The target is an SRPBCC family protein from Bifidobacterium mongoliense. The site is a largely hydrophobic helical stretch and the neighboring strands and loops, with several charged side chains among them.

Target sequence: MHTPDVCRAPPVVDIKSPGTRDDRIKAMATHNDFSNGLPVDVPAATAWAALEHMEHWPPNLATVRSVEADADAANFSRSSAVSPTNSVVLKTGHRYLVRTSEGPVMHCRIAEVDTGTGLVHIEARLGPLRSCLLCSVEPTGPCACVLRRRQTYPGMIGRLFTLCFGRREGNETTAYLRAWADYARDLADRR

The starting design is a 64-residue minibinder with three helices: MNDEEYEELLEKIFKALSEFVSEEEKEELKEILEEMKEMGEEILEEFLSLVEDNRPFFKKFFRI

Computed backbone of the complex, before any changes:
């Protein structure tokens, strides 16, 4: 199979097992799949702008020390003259690092950005562990939207990771959404 | 790598991960590791090193 897709997370070809197995298939799919949404009282454009400033969120994320530009990515860009260190750009192909508070460094890459639909796909690596992250902003009114975050861990390493460590991943998803929402509200207050 | 060496690697991974799973989950862990026989030795060694080199992170990240 060609694996150029953002995450290879949905193995759609095997969903059509004999019989009606939708509940069981959904349960199996969510085993490696951590998803949540958070409604916020800000315009969708403001929430999207907050996502563009994710490097400023870490004070509100206990497990993240910093979000910063990847040194390898600096070889492709000259925009660093304005922000010579920790600048992260929501642009397809952009790479950045997430330094965890007491652990390893995650290597992240923006796989796709669709500003028209308010969706970004991020691929992250921690050694042999890969994860796919989908963030979206869904408008629900002129000053209201839903922030969504879906994280999946593809492949057999992903199954292993989620068996051992997945019980806490839901807490991280919630913390991320809360930090995003808090920043979005701050931006809305500043208009 | 021969089959015996590969089984020894899988056993090391099982032991390293045992503290992160309940007794009920240990059978599922064994099943996943058995399916991972299709993976190359290098990837499995990298995963084992990731867990062993970063045990404080994994313990703290997944504690209540």
């Amino acid at each position: 199979m060609h694996t150029p897709d953002v995450c290879r997370a949905p193995p759609v070809v095997d969903i059509k097992s004999p019989g009606t197995r939708d509940d069981r298939i959904k349960a199996m799919a969510t085993h490696n799949d951590f998803s949540n949404g958070l409604p916020v009282d800000v315009p969708a454009a403001t929430a999207w702008a907050a996502l563009e400033h994710m490097e400023h969120w870490p004070p509100n994320l206990a497990t993240v020390r910093s979000v910063e530009a990847d040194a390898d990515a600096a070889n492709f860009s000259r925009s660093s003259a304005v922000s010579p260190t920790n600048s992260v750009v929501l642009k397809t192909g952009h790479r950045y690092l997430v330094r965890t508070s007491e652990g390893p460094v995650m290597h992240c890459r923006i796989a796709e950005v669709d500003t028209g639909t308010g969706l970004v796909h991020i691929e992250a690596r921690l050694g042999p562990l890969r994860s796919c992250l989908l963030c979206s902003v869904e408008p629900t009114g002129p000053c209201a939207c839903v922030l969504r975050r879906r994280q999946t861990y593809p492949g057999m390493i992903g199954r292993l990771f989620t068996l051992c460590f997945g019980r806490r991943e839901g807490n991280e998803t919630t913390a991320y959404l809360r930090a995003w929402a808090d920043y979005a509200r701050d931006l809305a207050d500043r208009r | 790598m021969n089959d015996e060496e590969y089984e020894e690697l899988l056993e090391k991974i099982f032991k390293a991960l045992s503290e992160f799973v309940s007794e009920e989950e240990k059978e599922e862990l064994k099943e996943i590791l058995e399916e991972m026989k299709e993976m190359g030795e290098e990837i499995l060694e990298e995963f084992l090193s990731l867990v062993e080199d970063n045990r404080p992170f994994f313990k703290k990240f997944f504690r209540i």

All structures and outcomes here are computed, and none has been tested by experiment. Initially, binder helices 1 and 2 lie against the target's helical stretch from M156 to R167, while helix 3 also reaches target E102, P104, L126 and P128. Each mutant is built on and compared with the baseline, the best design so far.

M36I+F61G comes out ahead in the prediction and becomes the baseline. In helix 2, methionine 36 touches target M156, I157 and L160, whereas isoleucine keeps only M156. In helix 3, F61 gives up its packing on target E172, and the glycine just grazes R168. Thinner contacts hardly explain a gain, but the pose shifts, so removing the ring may let the binder settle differently.

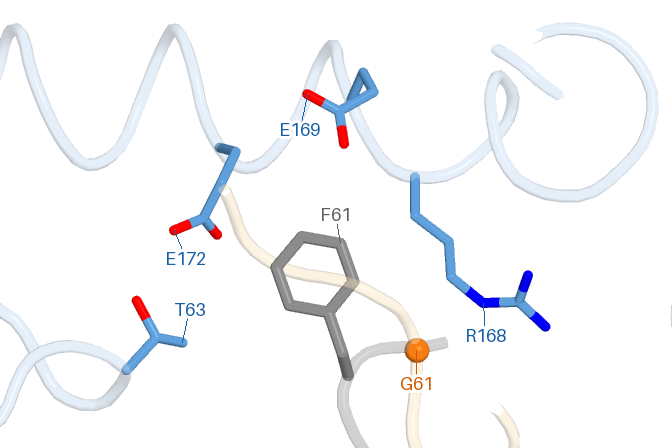
F61G near target T63, R168, E169 and E172, with the old side chain in gray, the new residue in orange and the target in blue. Throughout, dashed lines are the polar contacts of just the one model drawn; the text counts only contacts that most of the models share.

E28K+F62N+I64P is expected to help, and all three substitutions are carried forward. Binder F62, by now against target L126, L129 and F161, becomes an asparagine that hydrogen-bonds to the C164 backbone and rests on F165. Binder I64 contacts target M106 and the Y153 region through packing and a backbone hydrogen bond, respectively, while proline only brushes R167. Position 28 stays on target L163. The binder moves again, bringing its L50 onto target P104 and its F57 onto R168, which may be the real benefit.

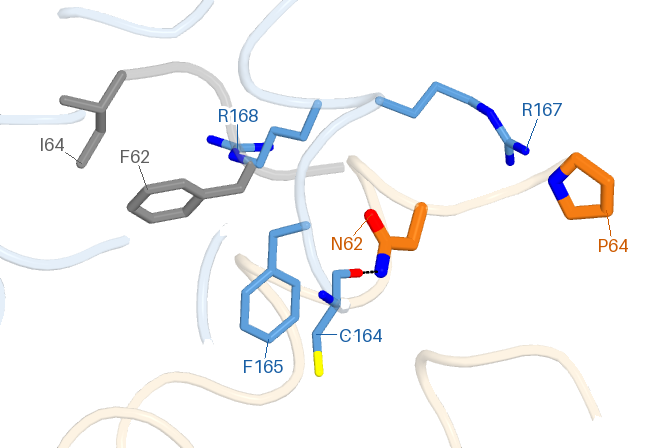
F62N and I64P near target C164, F165, R167 and R168, with the old binder laid onto the new pose.

I13L+I36M+L50I is predicted to be neutral, so the baseline stays. The restored methionine adds target I157 to its contacts and binder L13 skims L160, while isoleucine at 50 holds target L126 but lets go of P104. These conservative hydrophobic exchanges may simply cancel.

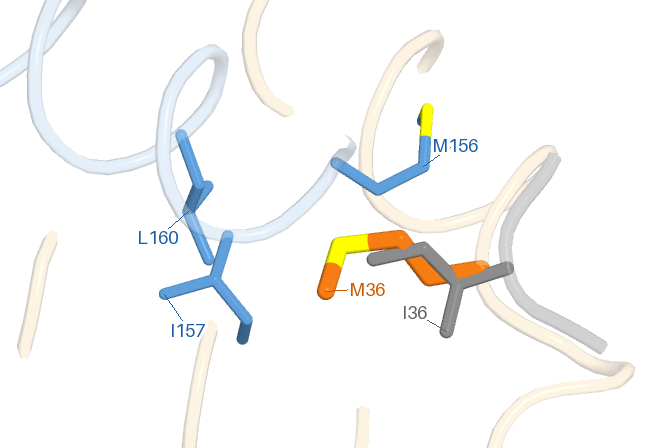
I36M with target M156, I157 and L160.

L17I+E25R+L29V+E46W is computed to be favorable and becomes the new baseline. In helix 3, glutamate 46 touches only target P128, but tryptophan spreads over L126, P128, L129 and I157. Binder R25 hydrogen-bonds to the backbone of target L163, V29 stays on that leucine, and I17 keeps target C164 while dropping L160 and F165. A broad ring suits a nonpolar patch better than a carboxylate does, making W46 a plausible contributor, though its effect is not isolated.

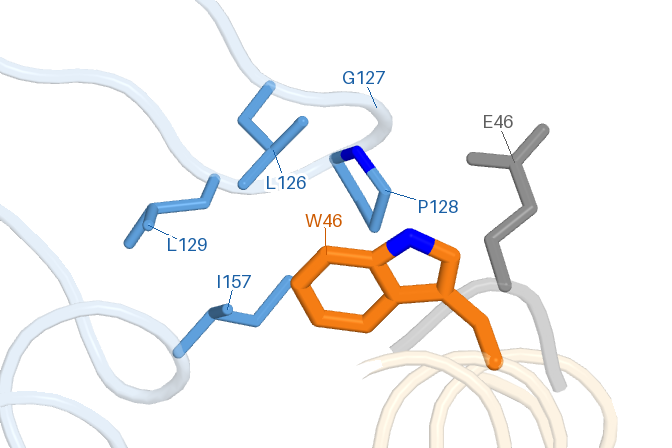
E46W with target L126, G127, P128, L129 and I157.

With R25M+M39H+K60R the prediction is level, and nothing is kept. In helix 2, position 25 loses its hydrogen bond and position 39 leaves target M156. Arginine at 60 preserves the lysine's salt bridge to target E102, and also reaches target T63 and the A62 backbone. Either the gains offset the losses or these contacts matter little.

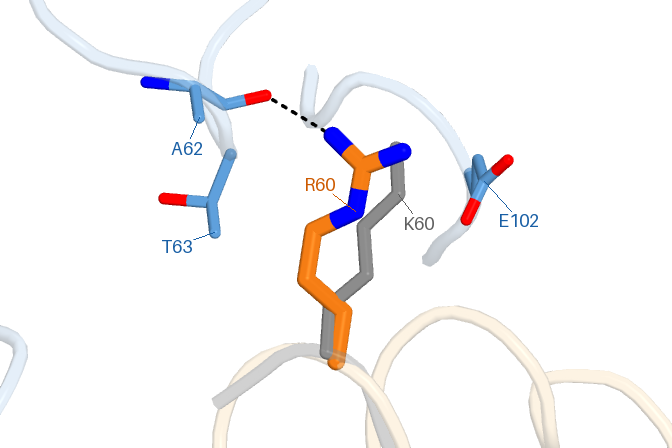
K60R with target A62, T63 and E102.

L50R+V51Q is predicted to be strongly deleterious. In the baseline, these helix 3 residues cover nonpolar surface, L50 on target P104 and L126 and V51 on F165. The mutant cannot be placed reliably, so its contacts are unknown. Burying a charge and an amide there would probably cost hydration with little in return.

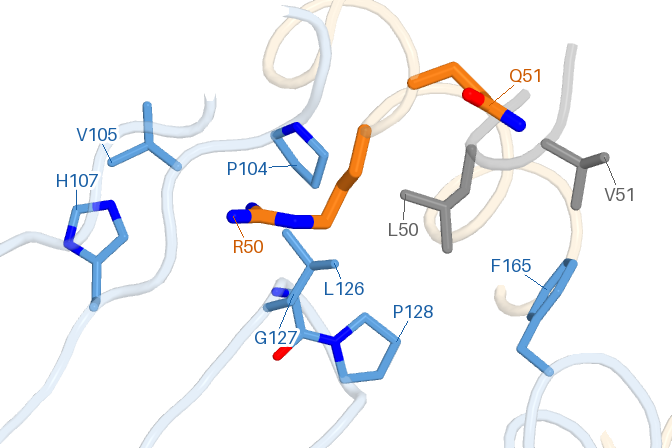
L50R and V51Q laid onto the earlier design's pose, near target P104, L126, P128 and F165.

R25V+I36Y+F47Y comes out far behind. Binder F47 sits against target L160, C164 and F165; tyrosine keeps only L160, adding a hydrogen bond to its backbone. Binder Y36 loses target L160, the nearby E35 and M39 come off target M156, and V25 trades a hydrogen bond for packing on L163. The two larger, more polar side chains may fit poorly in this hydrophobic part of the interface.

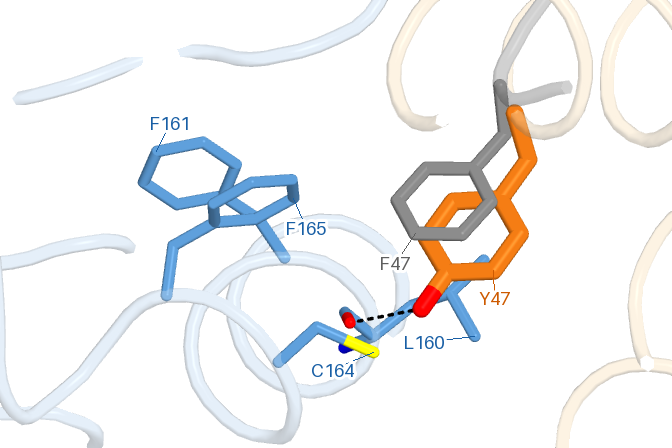
F47Y with target L160, F161, C164 and F165.

I13L+K15E+R63K is expected to be a much weaker binder. Neither helix 1 position has a steady target contact before or after, and binder R63 has only a glancing touch on target R167 and N171 to lose. Elsewhere, binder F20 and V21 come away from target F165 and C164. The local contacts do not explain so large a drop.

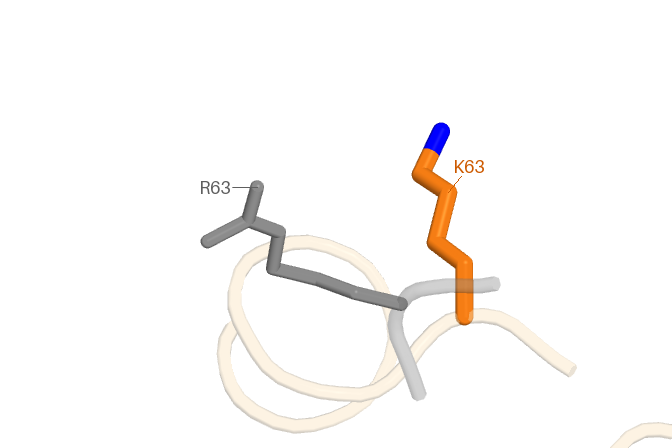
R63K with the old binder laid onto the new pose and no target residue close enough to draw.

F20M+F57L is computed to be highly unfavorable. The ring of binder F57 spans target T100, E102, G103, P104 and R168, of which leucine reaches only E102. Methionine at 20 keeps target F165 and adds C164. Losing the broad, flat face at 57 looks the likelier cause, although the two substitutions are not separated.

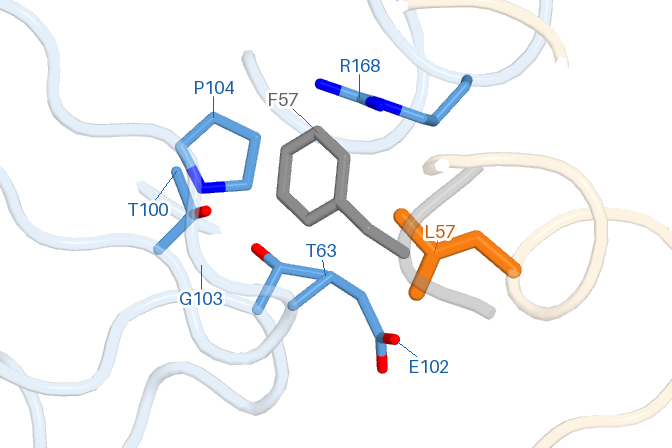
F57L with target T100, E102, G103, P104 and R168.

W46F+F47Y+L50E+F58M is expected to hurt badly. No trustworthy pose emerges, leaving only the old contacts to reason from. All four positions belong to the hydrophobic face of helix 3, with F58 lying on target F161 and F165. A carboxylate facing target P104 and L126 is a natural suspect, but shrinking the tryptophan and altering both phenylalanines could also contribute.

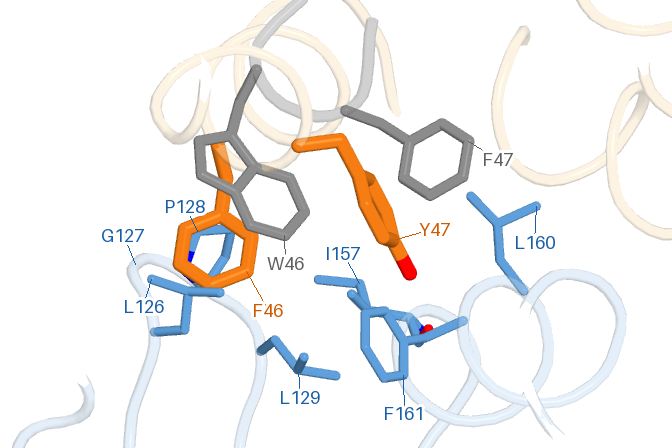
W46F and F47Y laid onto the earlier design's pose, near target L126, P128, L129, I157, L160 and F161.

R25E+G61N makes no appreciable difference to the prediction, and the baseline stands. Asparagine retains the glycine's backbone hydrogen bond to target N171 and adds a hydrogen bond to E172. Binder E25 packs against target L163 without the arginine's hydrogen bond, and binder K60 loses its salt bridge to E102 while finding other contacts. These polar interactions appear to be exchangeable.

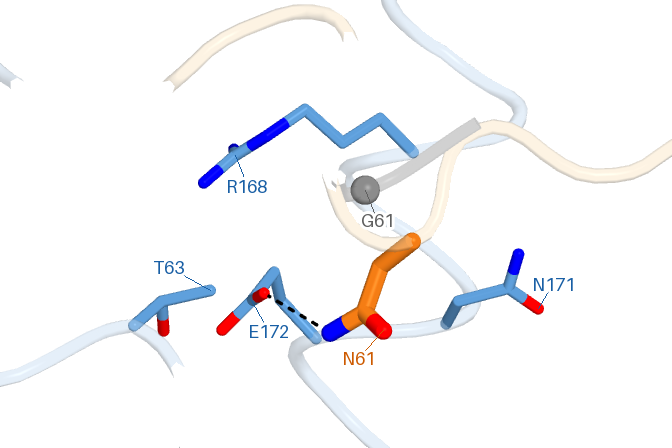
G61N with target T63, R168, N171 and E172.

N54W+F58P comes out behind in the prediction. Asparagine 54 touches target G103 and P104, and tryptophan covers more: T100, E102, P104, L126 and R168. Proline at 58, however, abandons target F161 and F165, and the pose shifts. Lacking both an aromatic ring and a backbone NH, it may weaken the packing and distort helix 3 by more than the tryptophan can repay.

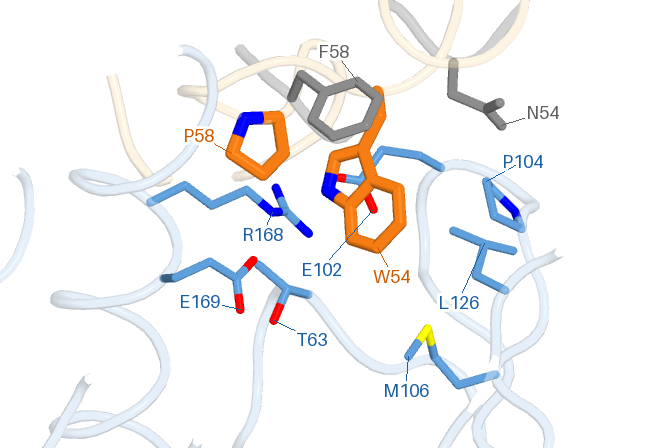
N54W and F58P with target E102, P104, L126 and R168.

For F20Y+L50M+F57L+R63M, the computed effect is very unfavorable. Leucine at 57 keeps only target P104, and M50 merely grazes L126 and F161 in place of leucine's packing on P104 and L126. Binder Y20 stays on target F165, while M63 makes no lasting contact. The pattern suggests that helix 3 needs its hold on the target loop around P104.

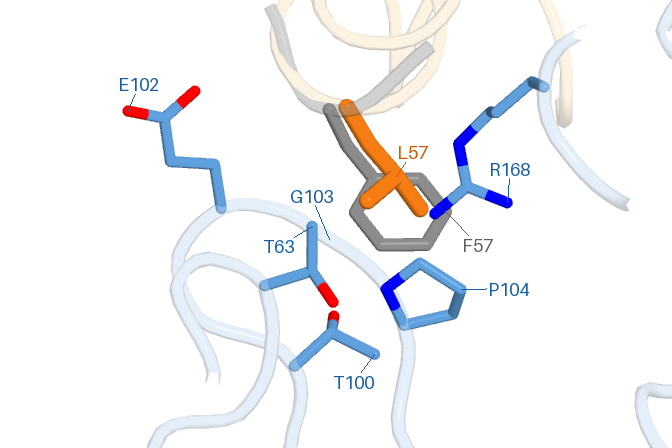
F57L with target T63, T100, E102, G103, P104 and R168.

I36M+L50F+N54T is predicted to be markedly deleterious. Methionine 36 meets the same target residues as isoleucine. Phenylalanine at 50 exchanges target P104 for F161, T54 scarcely reaches P104, and binder F57 loses G103 and P104. Since I36M also appears in a neutral mutant, the helix 3 substitutions are the likelier cause, perhaps by lifting the helix off that loop.

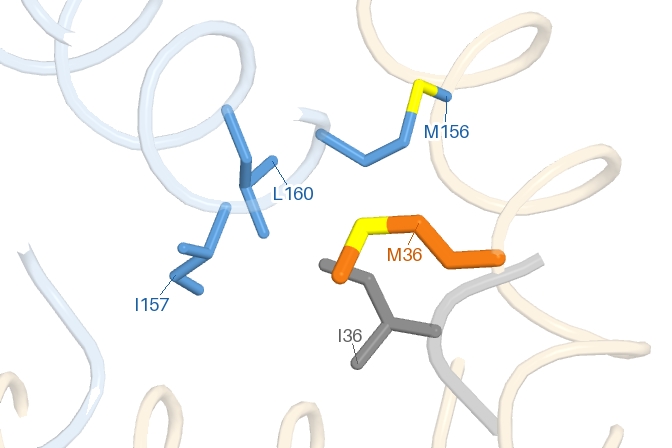
I36M beside target M156, I157 and L160.

V29S+M39V+F58L falls far behind the baseline in the prediction. Serine 29 hardly reaches target L163, valine 39 loses M156, and leucine 58 keeps F165 but not F161. Binder F20 and V21 also lose their contacts. Each new side chain is smaller, and a regained salt bridge from binder E35 to target R159 apparently cannot replace the lost packing.

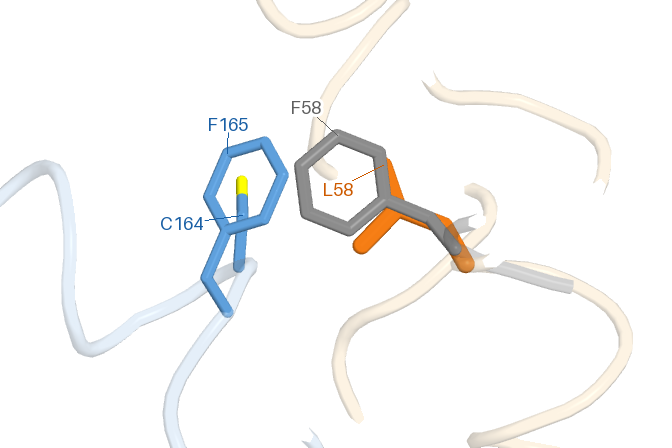
F58L near target C164 and F165, with the old binder laid onto the new pose.

The best design is therefore L17I+E25R+E28K+L29V+M36I+E46W+F61G+F62N+I64P, which has a confidently modelled interface and is expected to be a much stronger binder than the start: MNDEEYEELLEKIFKAISEFVSEERKEKVKEILEEIKEMGEEILEWFLSLVEDNRPFFKKGNRP

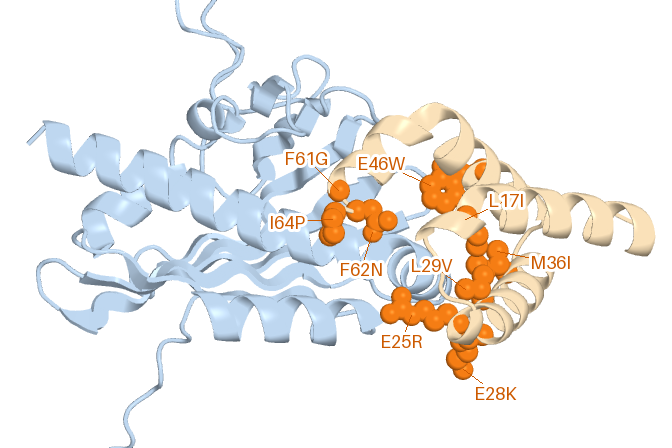
The final complex, with the target in pale blue, the binder in pale orange and side chains that differ from the start as orange spheres.

Against this target, the predictions favor a continuous hydrophobic face on binder helix 3, though every inference rests on substitutions made in groups. That face has tryptophan at 46 over target L126, P128, L129 and I157, phenylalanines at 47 and 58 and valine at 51 around target F165, and phenylalanine at 57 across the target's P104 loop. Position 50 does best with leucine and appears to tolerate isoleucine. Nonpolar side chains at binder 17, 20, 21, 29, 32, 33 and 36 complete the cover of the target's helical stretch.

Binder positions 25, 39 and 60 look more permissive, and 61 accepts glycine or asparagine. The predictions argue against charge or extra bulk at 50, tyrosine at 47, polar residues at 29 or 51, and loss of the ring at 57 or 58. Overall, they favor preserving well-fitted nonpolar packing over adding hydrogen bonds or salt bridges.